The target was a polymerase beta nucleotidyltransferase domain-containing protein from Candidatus Berkelbacteria.

Target sequence: MNLSQIKKKVIPILKSRQIAKAAIFGSYADRSSNKQSDIDILIDFGKNKHKKSLLDLIGLEQELTDATQTKVDLITYGSIYPPLKETIAKQQKTIL

Starting minibinder sequence: MSVEEWVKMMAAEFAREVKEIVGRNGESAAPELFELFLRKLKRKGVPRKQLAKILELVLELLKQ

Here is the predicted structure of the unmutated complex.
């Protein structure tokens, strides 16, 4: 599944969940992915972040995995391990 | 933010979530939450040393 196909399946779900901002990073962003690679996605809940829990994140992660038929691994921008912030920022491909 | 500030923030956020979920669902919910949390951080490149520090802080916060 290529980046364009992933975006077509992922963006509608993110919009239905009122996600403010999202980007793909990792192997799908730098084109090093294979069939066993996870789809790494950064999201920002925006104004709703204070109402969102780890369980909400996991639930969304499962819905995206089902839609893409590929394991999706979600993190929020605040959860990025600080030494990796610059690397991820240069690598990421904005989708929302 | 510094790594130390980030470690404290992650621990505080997770401890709060554990307390809320355990309060609603019982203590039996806690092991799965810990496994999911640690697995997610490890997959995102957090070194084992930092994972250990986060876990230590979470356990301290849960004793309060």
């Amino acid at each position: 599944m290529n980046l364009s196909q992933i975006k077509k399946k992922v963006i509608p779900i993110l919009k239905s969940r009122q996600i403010a901002k999202a980007a793909i990073f990792g192997s799908y962003a730098d084109r090093s992915s294979n069939k066993q690679s996870d789809i790494d996605i950064l999201i920002d809940f925006g104004k709703n972040k204070h109402k969102k829990s780890l369980l909400d994140l996991i639930g969304l992660e499962q819905e995206l995995t089902d839609a893409t038929q590929t394991k999706v691994d979600l993190i929020t921008y605040g959860s990025i391990y600080p030494p990796l912030k610059e690397t991820i920022a240069k690598q990421q491909k904005t989708i929302l | 933010m510094s790594v130390e500030e980030w470690v404290k923030m992650m621990a505080a956020e997770f401890a709060r979530e554990v307390k809320e979920i355990v309060g609603r669902n019982g203590e039996s919910a806690a092991p799965e939450l810990f496994e999911l949390f640690l697995r997610k951080l490890k997959r995102k490149g957090v070194p084992r040393k930092q994972l250990a520090k986060i876990l230590e802080l979470v356990l301290e916060l849960l004793k309060q």

All structures and binding effects described here were computed, and none has been tested by experiment.

The first step applied K40I+K44Y to the second helix of the starting design, the initial reference. Binder K40 had formed salt bridges with target E61 and D73, hydrogen-bonded to the L74 backbone and rested against L57. Binder K44 had bridged target D40 and D73 while lying against F25 and I75. The variant was predicted to bind more weakly and was dropped. I40 only grazed target L54 and I58, while Y44 kept F25 and I75 and bonded to the D73 backbone. Removing two positive charges from this acidic patch may have been costly, but the mutations need not have shared the blame.

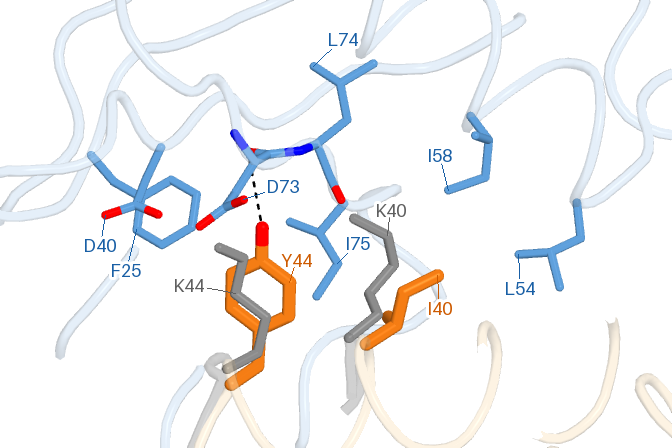
K44Y and K40I near target F25, D40, D73 and I75, with old side chains gray, new ones orange and target residues blue. Each close-up shows one of several predicted models, with close polar atoms joined by dashes; a bond that most other predictions lack is treated as absent in the text.

The second step, F14Y, changed a first-helix residue that only brushed target L54. The modelled interface deteriorated, so F14 stayed. Tyrosine made the same marginal contact, and binder K40 lost touch with target L57. These contacts do not explain why an added hydroxyl was unfavorable.

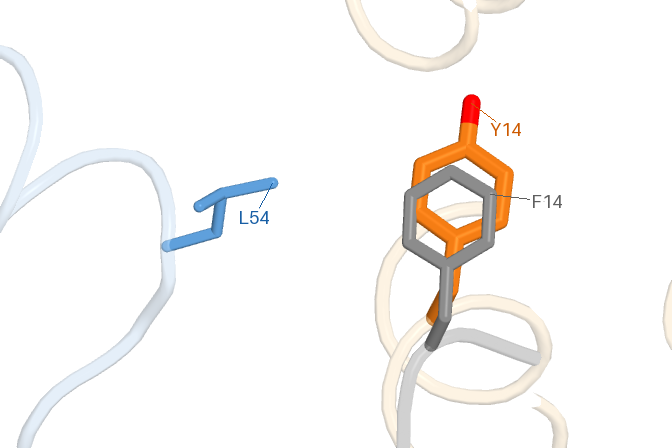
F14Y beside target L54.

The third step was M10Q+K40W. Binder M10, in the first helix, had leaned on target S79, and K40 had paired with target E61 and D73. Weaker binding was predicted, and the reference stood. Q10 skimmed target G78 and S79, while W40 lay across L54, L57, I58 and L74 without the lysine's polar bonds. Broader hydrophobic contact apparently could not offset what was lost at the two positions.

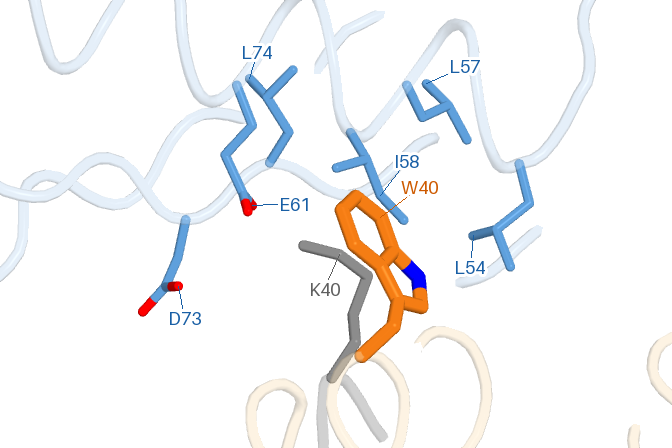
K40W among target L54, L57, I58, E61, D73 and L74.

The fourth step, M1Q+K44A, replaced the binder's terminal methionine, which grazed target P82, and the lysine that bridged target D40 and D73. This design was predicted to bind more tightly and became the reference. Q1 lightly touched target P82 and K85, and A44 did the same with I75 and L84. The lysine's salt bridges were evidently dispensable in the model. Its bulk, or the cost of stripping water from its charge, may have outweighed them, although neither mutation was tested alone.

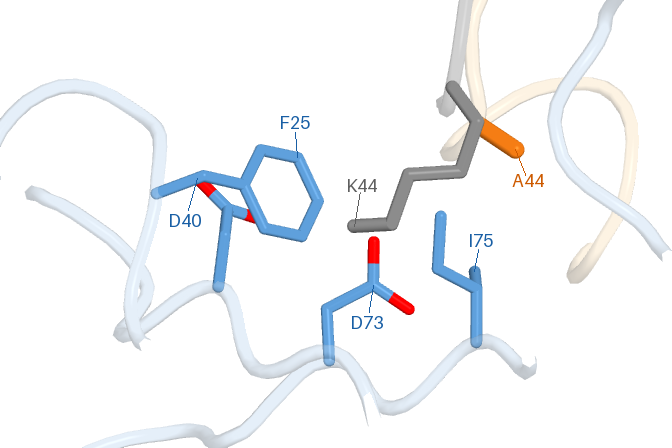
K44A near target F25, D40, D73 and I75.

In the fifth step, V46A shortened a residue in the loop after the binder's second helix, where valine had pressed against target Y81. The modelled interface improved, and the mutation joined M1Q+K44A in the reference. A46 hardly reached Y81, but contacts shifted elsewhere. Binder Q1 gained a hydrogen bond to target K85, binder L36 reached target L54, and binder W6 bonded to the target S79 backbone while giving up its packing against I80. A smaller loop residue may have let the helices settle more favorably.

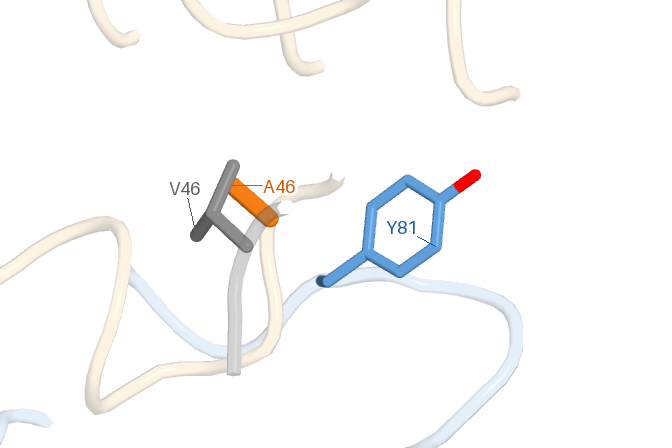
V46A beside target Y81.

The sixth step combined R43K+P47L. Binder R43, in the second helix, had formed salt bridges with target D38 and D73 near the like charge of K71, and loop residue P47 had rested on target Y81. Predicted binding weakened, and neither mutation was kept. K43 bridged target D40 and D73 and contacted I75, whereas L47 scarcely met Y81. Binder A44 also lost a contact with target S79. Losing the proline's rigidity and packing was a plausible cause, though not an isolated one.

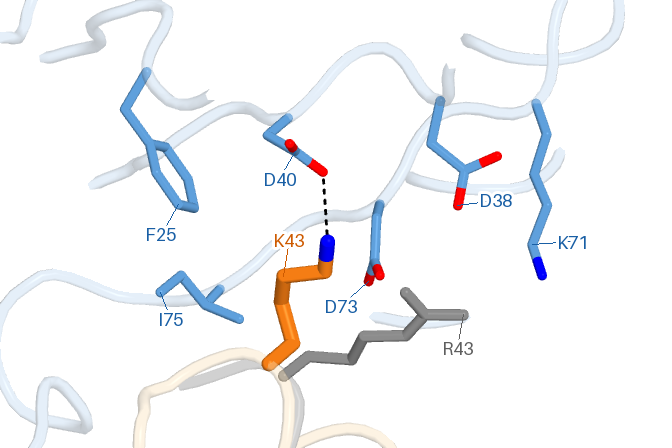
R43K near target D38, D40, K71, D73 and I75.

The seventh step was W6M. This first-helix tryptophan had covered target S79, Y81 and P82 and hydrogen-bonded to the backbones of S79 and I80. The variant was predicted to bind far more weakly and was discarded. It could not be placed reliably on the target, so no new contacts could be assigned. A flexible methionine probably could not replace a broad ring that also donated a hydrogen bond.

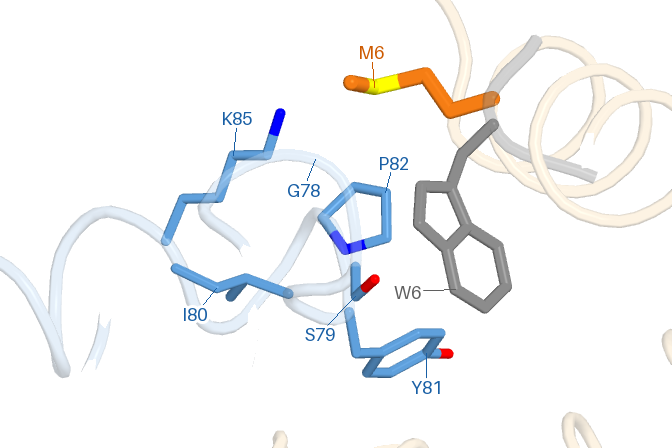
W6M with target S79, I80, Y81 and P82.

The eighth step, K63R, altered a third-helix residue with no lasting target contact. Predicted binding was essentially unchanged, and the reference was retained. Arginine found no steady partner either, as might be expected of a conservative exchange away from the interface. Binder K40 lost its packing against target L74 at no evident cost.

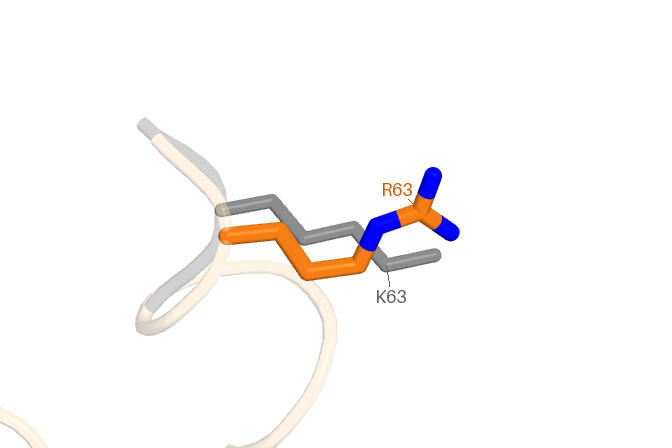
K63R, with no target residue near enough to be drawn.

The ninth step was L33M+K40R+A46V. In the binder's second helix, L33 had touched target L55, and K40 had engaged L57, E61, D73 and L74. Binder A46 had only brushed target Y81. The modelled interface deteriorated, and the set was dropped. M33 reached target L54 as well as L55, while R40 kept the E61 bridge but lost that with D73. V46 pressed on Y81 again, and the contacts gained in the fifth step disappeared. This suggested that the returning valine accounted for at least part of the loss.

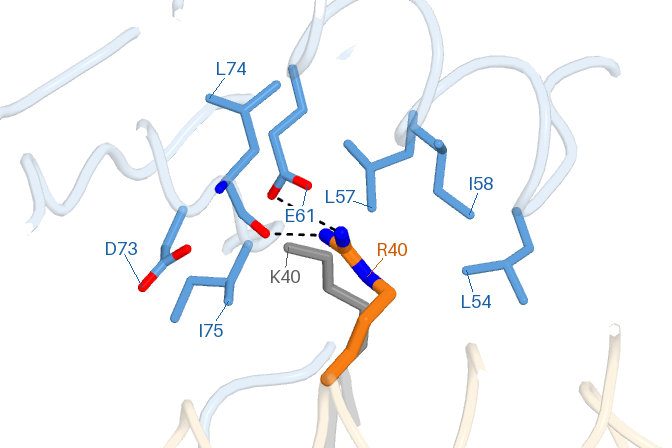
K40R among target L57, E61, D73 and L74.

The tenth step, W6Y+M9A, changed the binder's ring over target S79 through P82 and a nearby methionine that grazed target G78. The modelled interface held about level, leaving the reference in place. Y6 lay along target S79, I80, Y81 and P82 and bonded to the S79 backbone, while A9 made no stable contact. Tyrosine seemed able to stand in for tryptophan because it too combines an aromatic face with a hydrogen-bond donor.

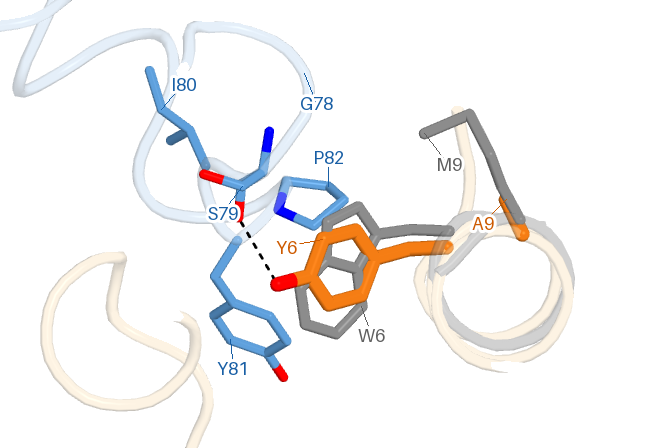
W6Y and M9A along target G78 through P82.

The eleventh step introduced E17Q+L36K+A46V. Binder E17, in the first helix, had touched target S53 and bonded to the L54 backbone. Binder L36, in the second, had nestled against target L54 and I58, and A46 had skimmed Y81. Much weaker binding was predicted, and all three were rejected. Q17 preserved the glutamate's contacts, K36 kept only I58, and V46 again leaned on Y81. A charge beside hydrophobic residues, a neutral partner for the backbone bond and the restored valine could each have contributed.

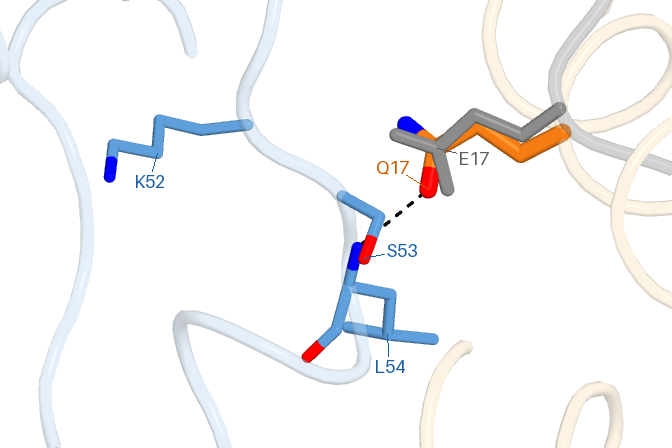
E17Q near target K52, S53 and L54.

The twelfth step was Q1M+W6Y+Q50D. Binder Q1 had hydrogen-bonded to target K85, W6 had engaged target S79 through P82, and Q50, in the third helix, had rested on target Y81. Predicted binding stayed about the same, and nothing was carried forward. M1 merely brushed P82, Y6 repeated its earlier contacts, and D50 added a hydrogen bond to Y81. Either the lost and gained bonds mattered little or their effects cancelled.

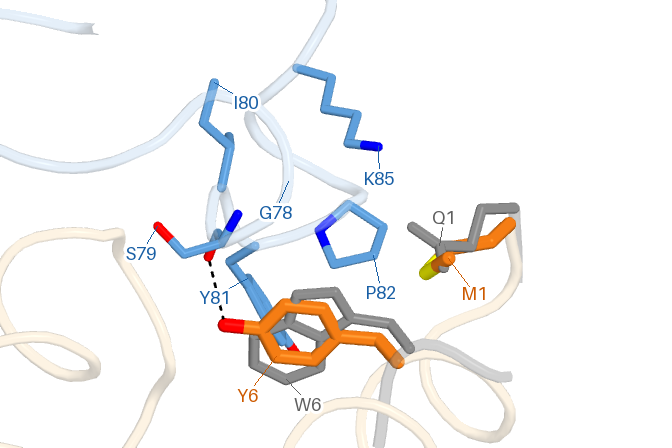
W6Y and Q1M near target S79, Y81, P82 and K85.

In the thirteenth step, S2E+R43Q replaced a serine near the binder's amino terminus that grazed target P82 and the arginine that bridged target D38 and D73. There was no appreciable change in predicted binding, and the reference remained. E2 contacted target P82 and formed a salt bridge with K85, while Q43 hydrogen-bonded to D73. Binder K40 lost its own bridge to D73, and Q1 its bond to K85. The new ion pair may have offset these losses, or the bonds involved may all have been of modest value.

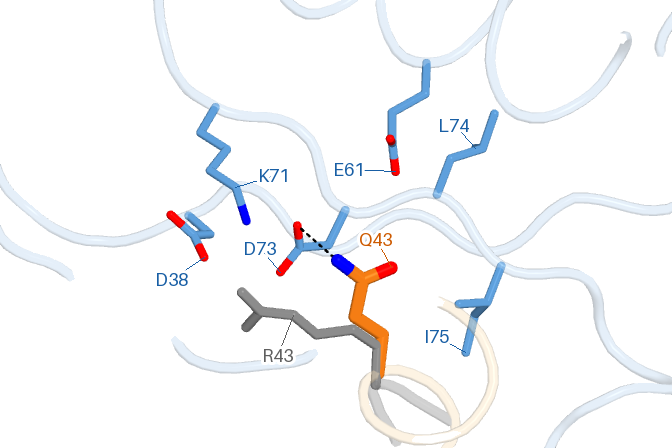
R43Q near target D38, E61, K71 and D73.

The fourteenth step, L33D, replaced the second-helix leucine that lay against target L55. The modelled interface deteriorated sharply, and leucine was retained. D33 found no steady partner. Binder I21 also lost target L55, and binder K40 lost its packing against L57 and L74, although binder F37 reached L54. A short, charged side chain probably disrupted the hydrophobic cluster around target L55, with effects that spread to its neighbors.

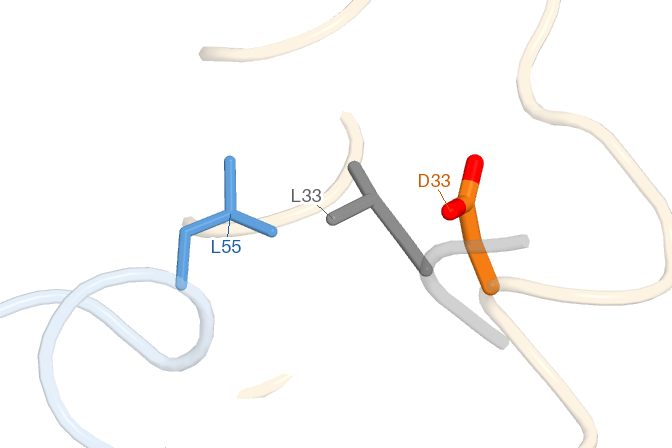
L33D beside target L55.

The fifteenth step, G45A, added a methyl group to the binder's loop, where glycine had lightly touched target Y81 and L84. The variant was predicted to bind much more weakly and was set aside. Alanine made the same faint contacts, but binder A44 lost target S79, binder R43 lost its bridge to D38, and binder A46 now pressed on Y81. Glycine permits backbone angles that strain other residues, so the turn may have depended on it. The direct contacts offered no explanation.

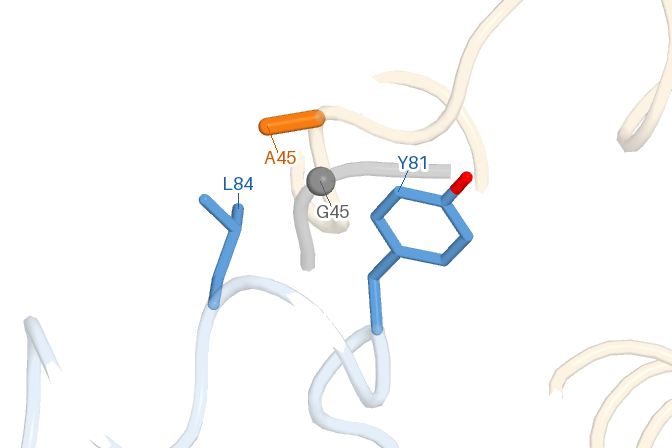
G45A near target Y81 and L84.

The sixteenth step was S2W+W6L+E17S. Binder S2 had brushed target P82, W6 had held target S79 through P82, and E17 had engaged target S53 and the L54 backbone. Predicted binding fell steeply, and the reference stood. No dependable bound arrangement emerged. Loss of the ring at position 6 was a likely contributor, given the result for W6M, but the other mutations could not be judged separately.

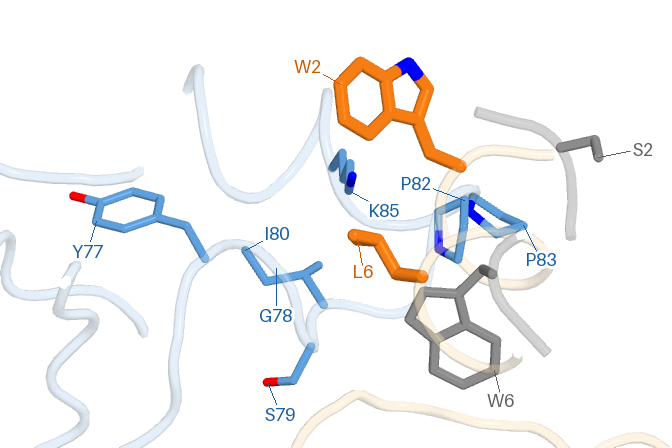
W6L and S2W, overlaid on the reference pose, near target S79, I80, P82 and K85.

The seventeenth step combined L33M+A46M+P47Y. Binder L33 had contacted target L55, while in the loop A46 had skimmed target Y81 and P47 had rested on it. The modelled interface deteriorated markedly, and none was adopted. M33 kept L55 and Y47 kept Y81, but M46 made no lasting contact. Binder W6 lost its packing against target S79, and binder I21 lost L55. Larger loop residues may have shifted the whole binder, in keeping with the earlier preference for alanine over valine at position 46.

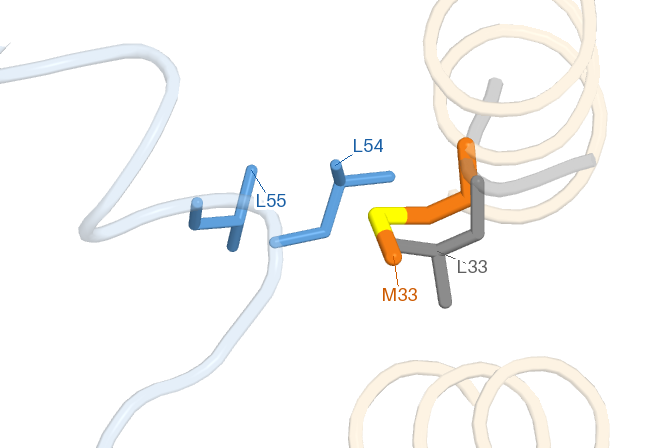
L33M near target L54 and L55.

The eighteenth step was W6Y+M10K+R43K. Binder W6 had engaged target S79 through P82, M10 had leaned on target S79, and R43 had bridged target D38 and D73 close to K71. Tighter binding was predicted, and this design became the reference. Y6 covered S79 through P82 and bonded to the S79 backbone, and K10 kept the S79 contact. K43 lay against target F25, D73 and I75 and bridged D40, no longer close to K71. It thus took over much of the site once held by binder K44, perhaps with better geometry. The gain belonged to the combination, however, since no mutation was isolated.

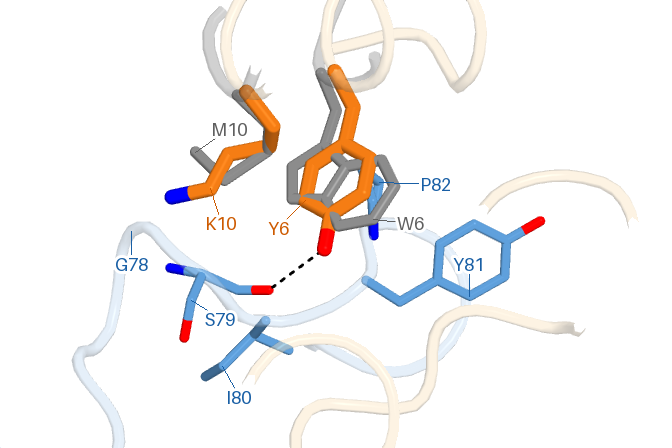
W6Y and M10K along target G78 through P82.

The nineteenth step, K10N+K40M, replaced the binder lysine on target S79 and the one that engaged target L57, E61, D73 and the L74 backbone. The variant was predicted to bind far more weakly and was not kept. Its position on the target was too uncertain to yield contacts. Methionine resembles lysine in length but cannot form its salt bridges or donate its hydrogen bond, which probably mattered here, although K10N may also have contributed.

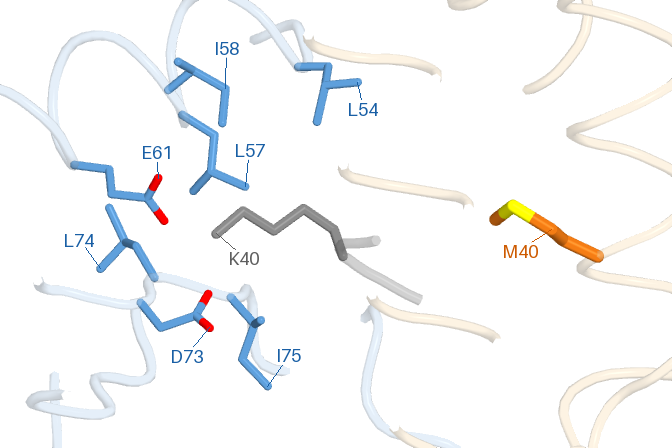
K40M, overlaid on the reference pose, near target L57, E61, D73 and L74.

The best design came from the eighteenth step and carried M1Q+W6Y+M10K+R43K+K44A+V46A. It was predicted to bind far more tightly than the starting design, and its interface was modelled with confidence.

Final sequence: QSVEEYVKMKAAEFAREVKEIVGRNGESAAPELFELFLRKLKKAGAPRKQLAKILELVLELLKQ

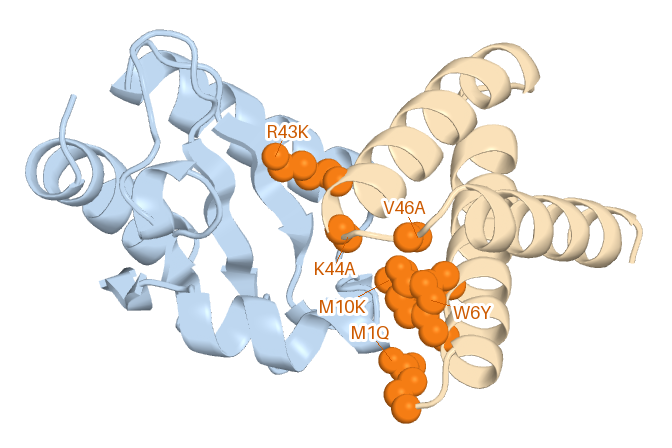
The final complex, with the target pale blue, the binder pale orange and side chains that differ from the start as orange spheres.

Against this target, the predictions favored an aromatic hydrogen-bond donor at binder position 6, lying along target S79 through P82. Tryptophan and tyrosine both served, whereas designs with methionine or leucine there could not be placed reliably. They also favored nonpolar side chains against target L54, L55 and I58, supplied by binder I21, L33 and L36, with binder E17 bonding to the adjacent backbone. Both designs that put a charge into this cluster fared much worse.

At the target's acidic patch, the favored arrangement had binder K40 facing E61, D73 and the L74 backbone, and binder K43 facing target D40. Every replacement of K40, even arginine, came with weaker predicted binding, though always alongside other mutations. More salt bridges were not necessarily better, since the best design had alanine at position 44.

Around target Y81, the predictions favored a compact binder turn of A44, G45, A46 and P47. Every variant that enlarged a residue in this turn fared worse, even when its direct contact with the target increased.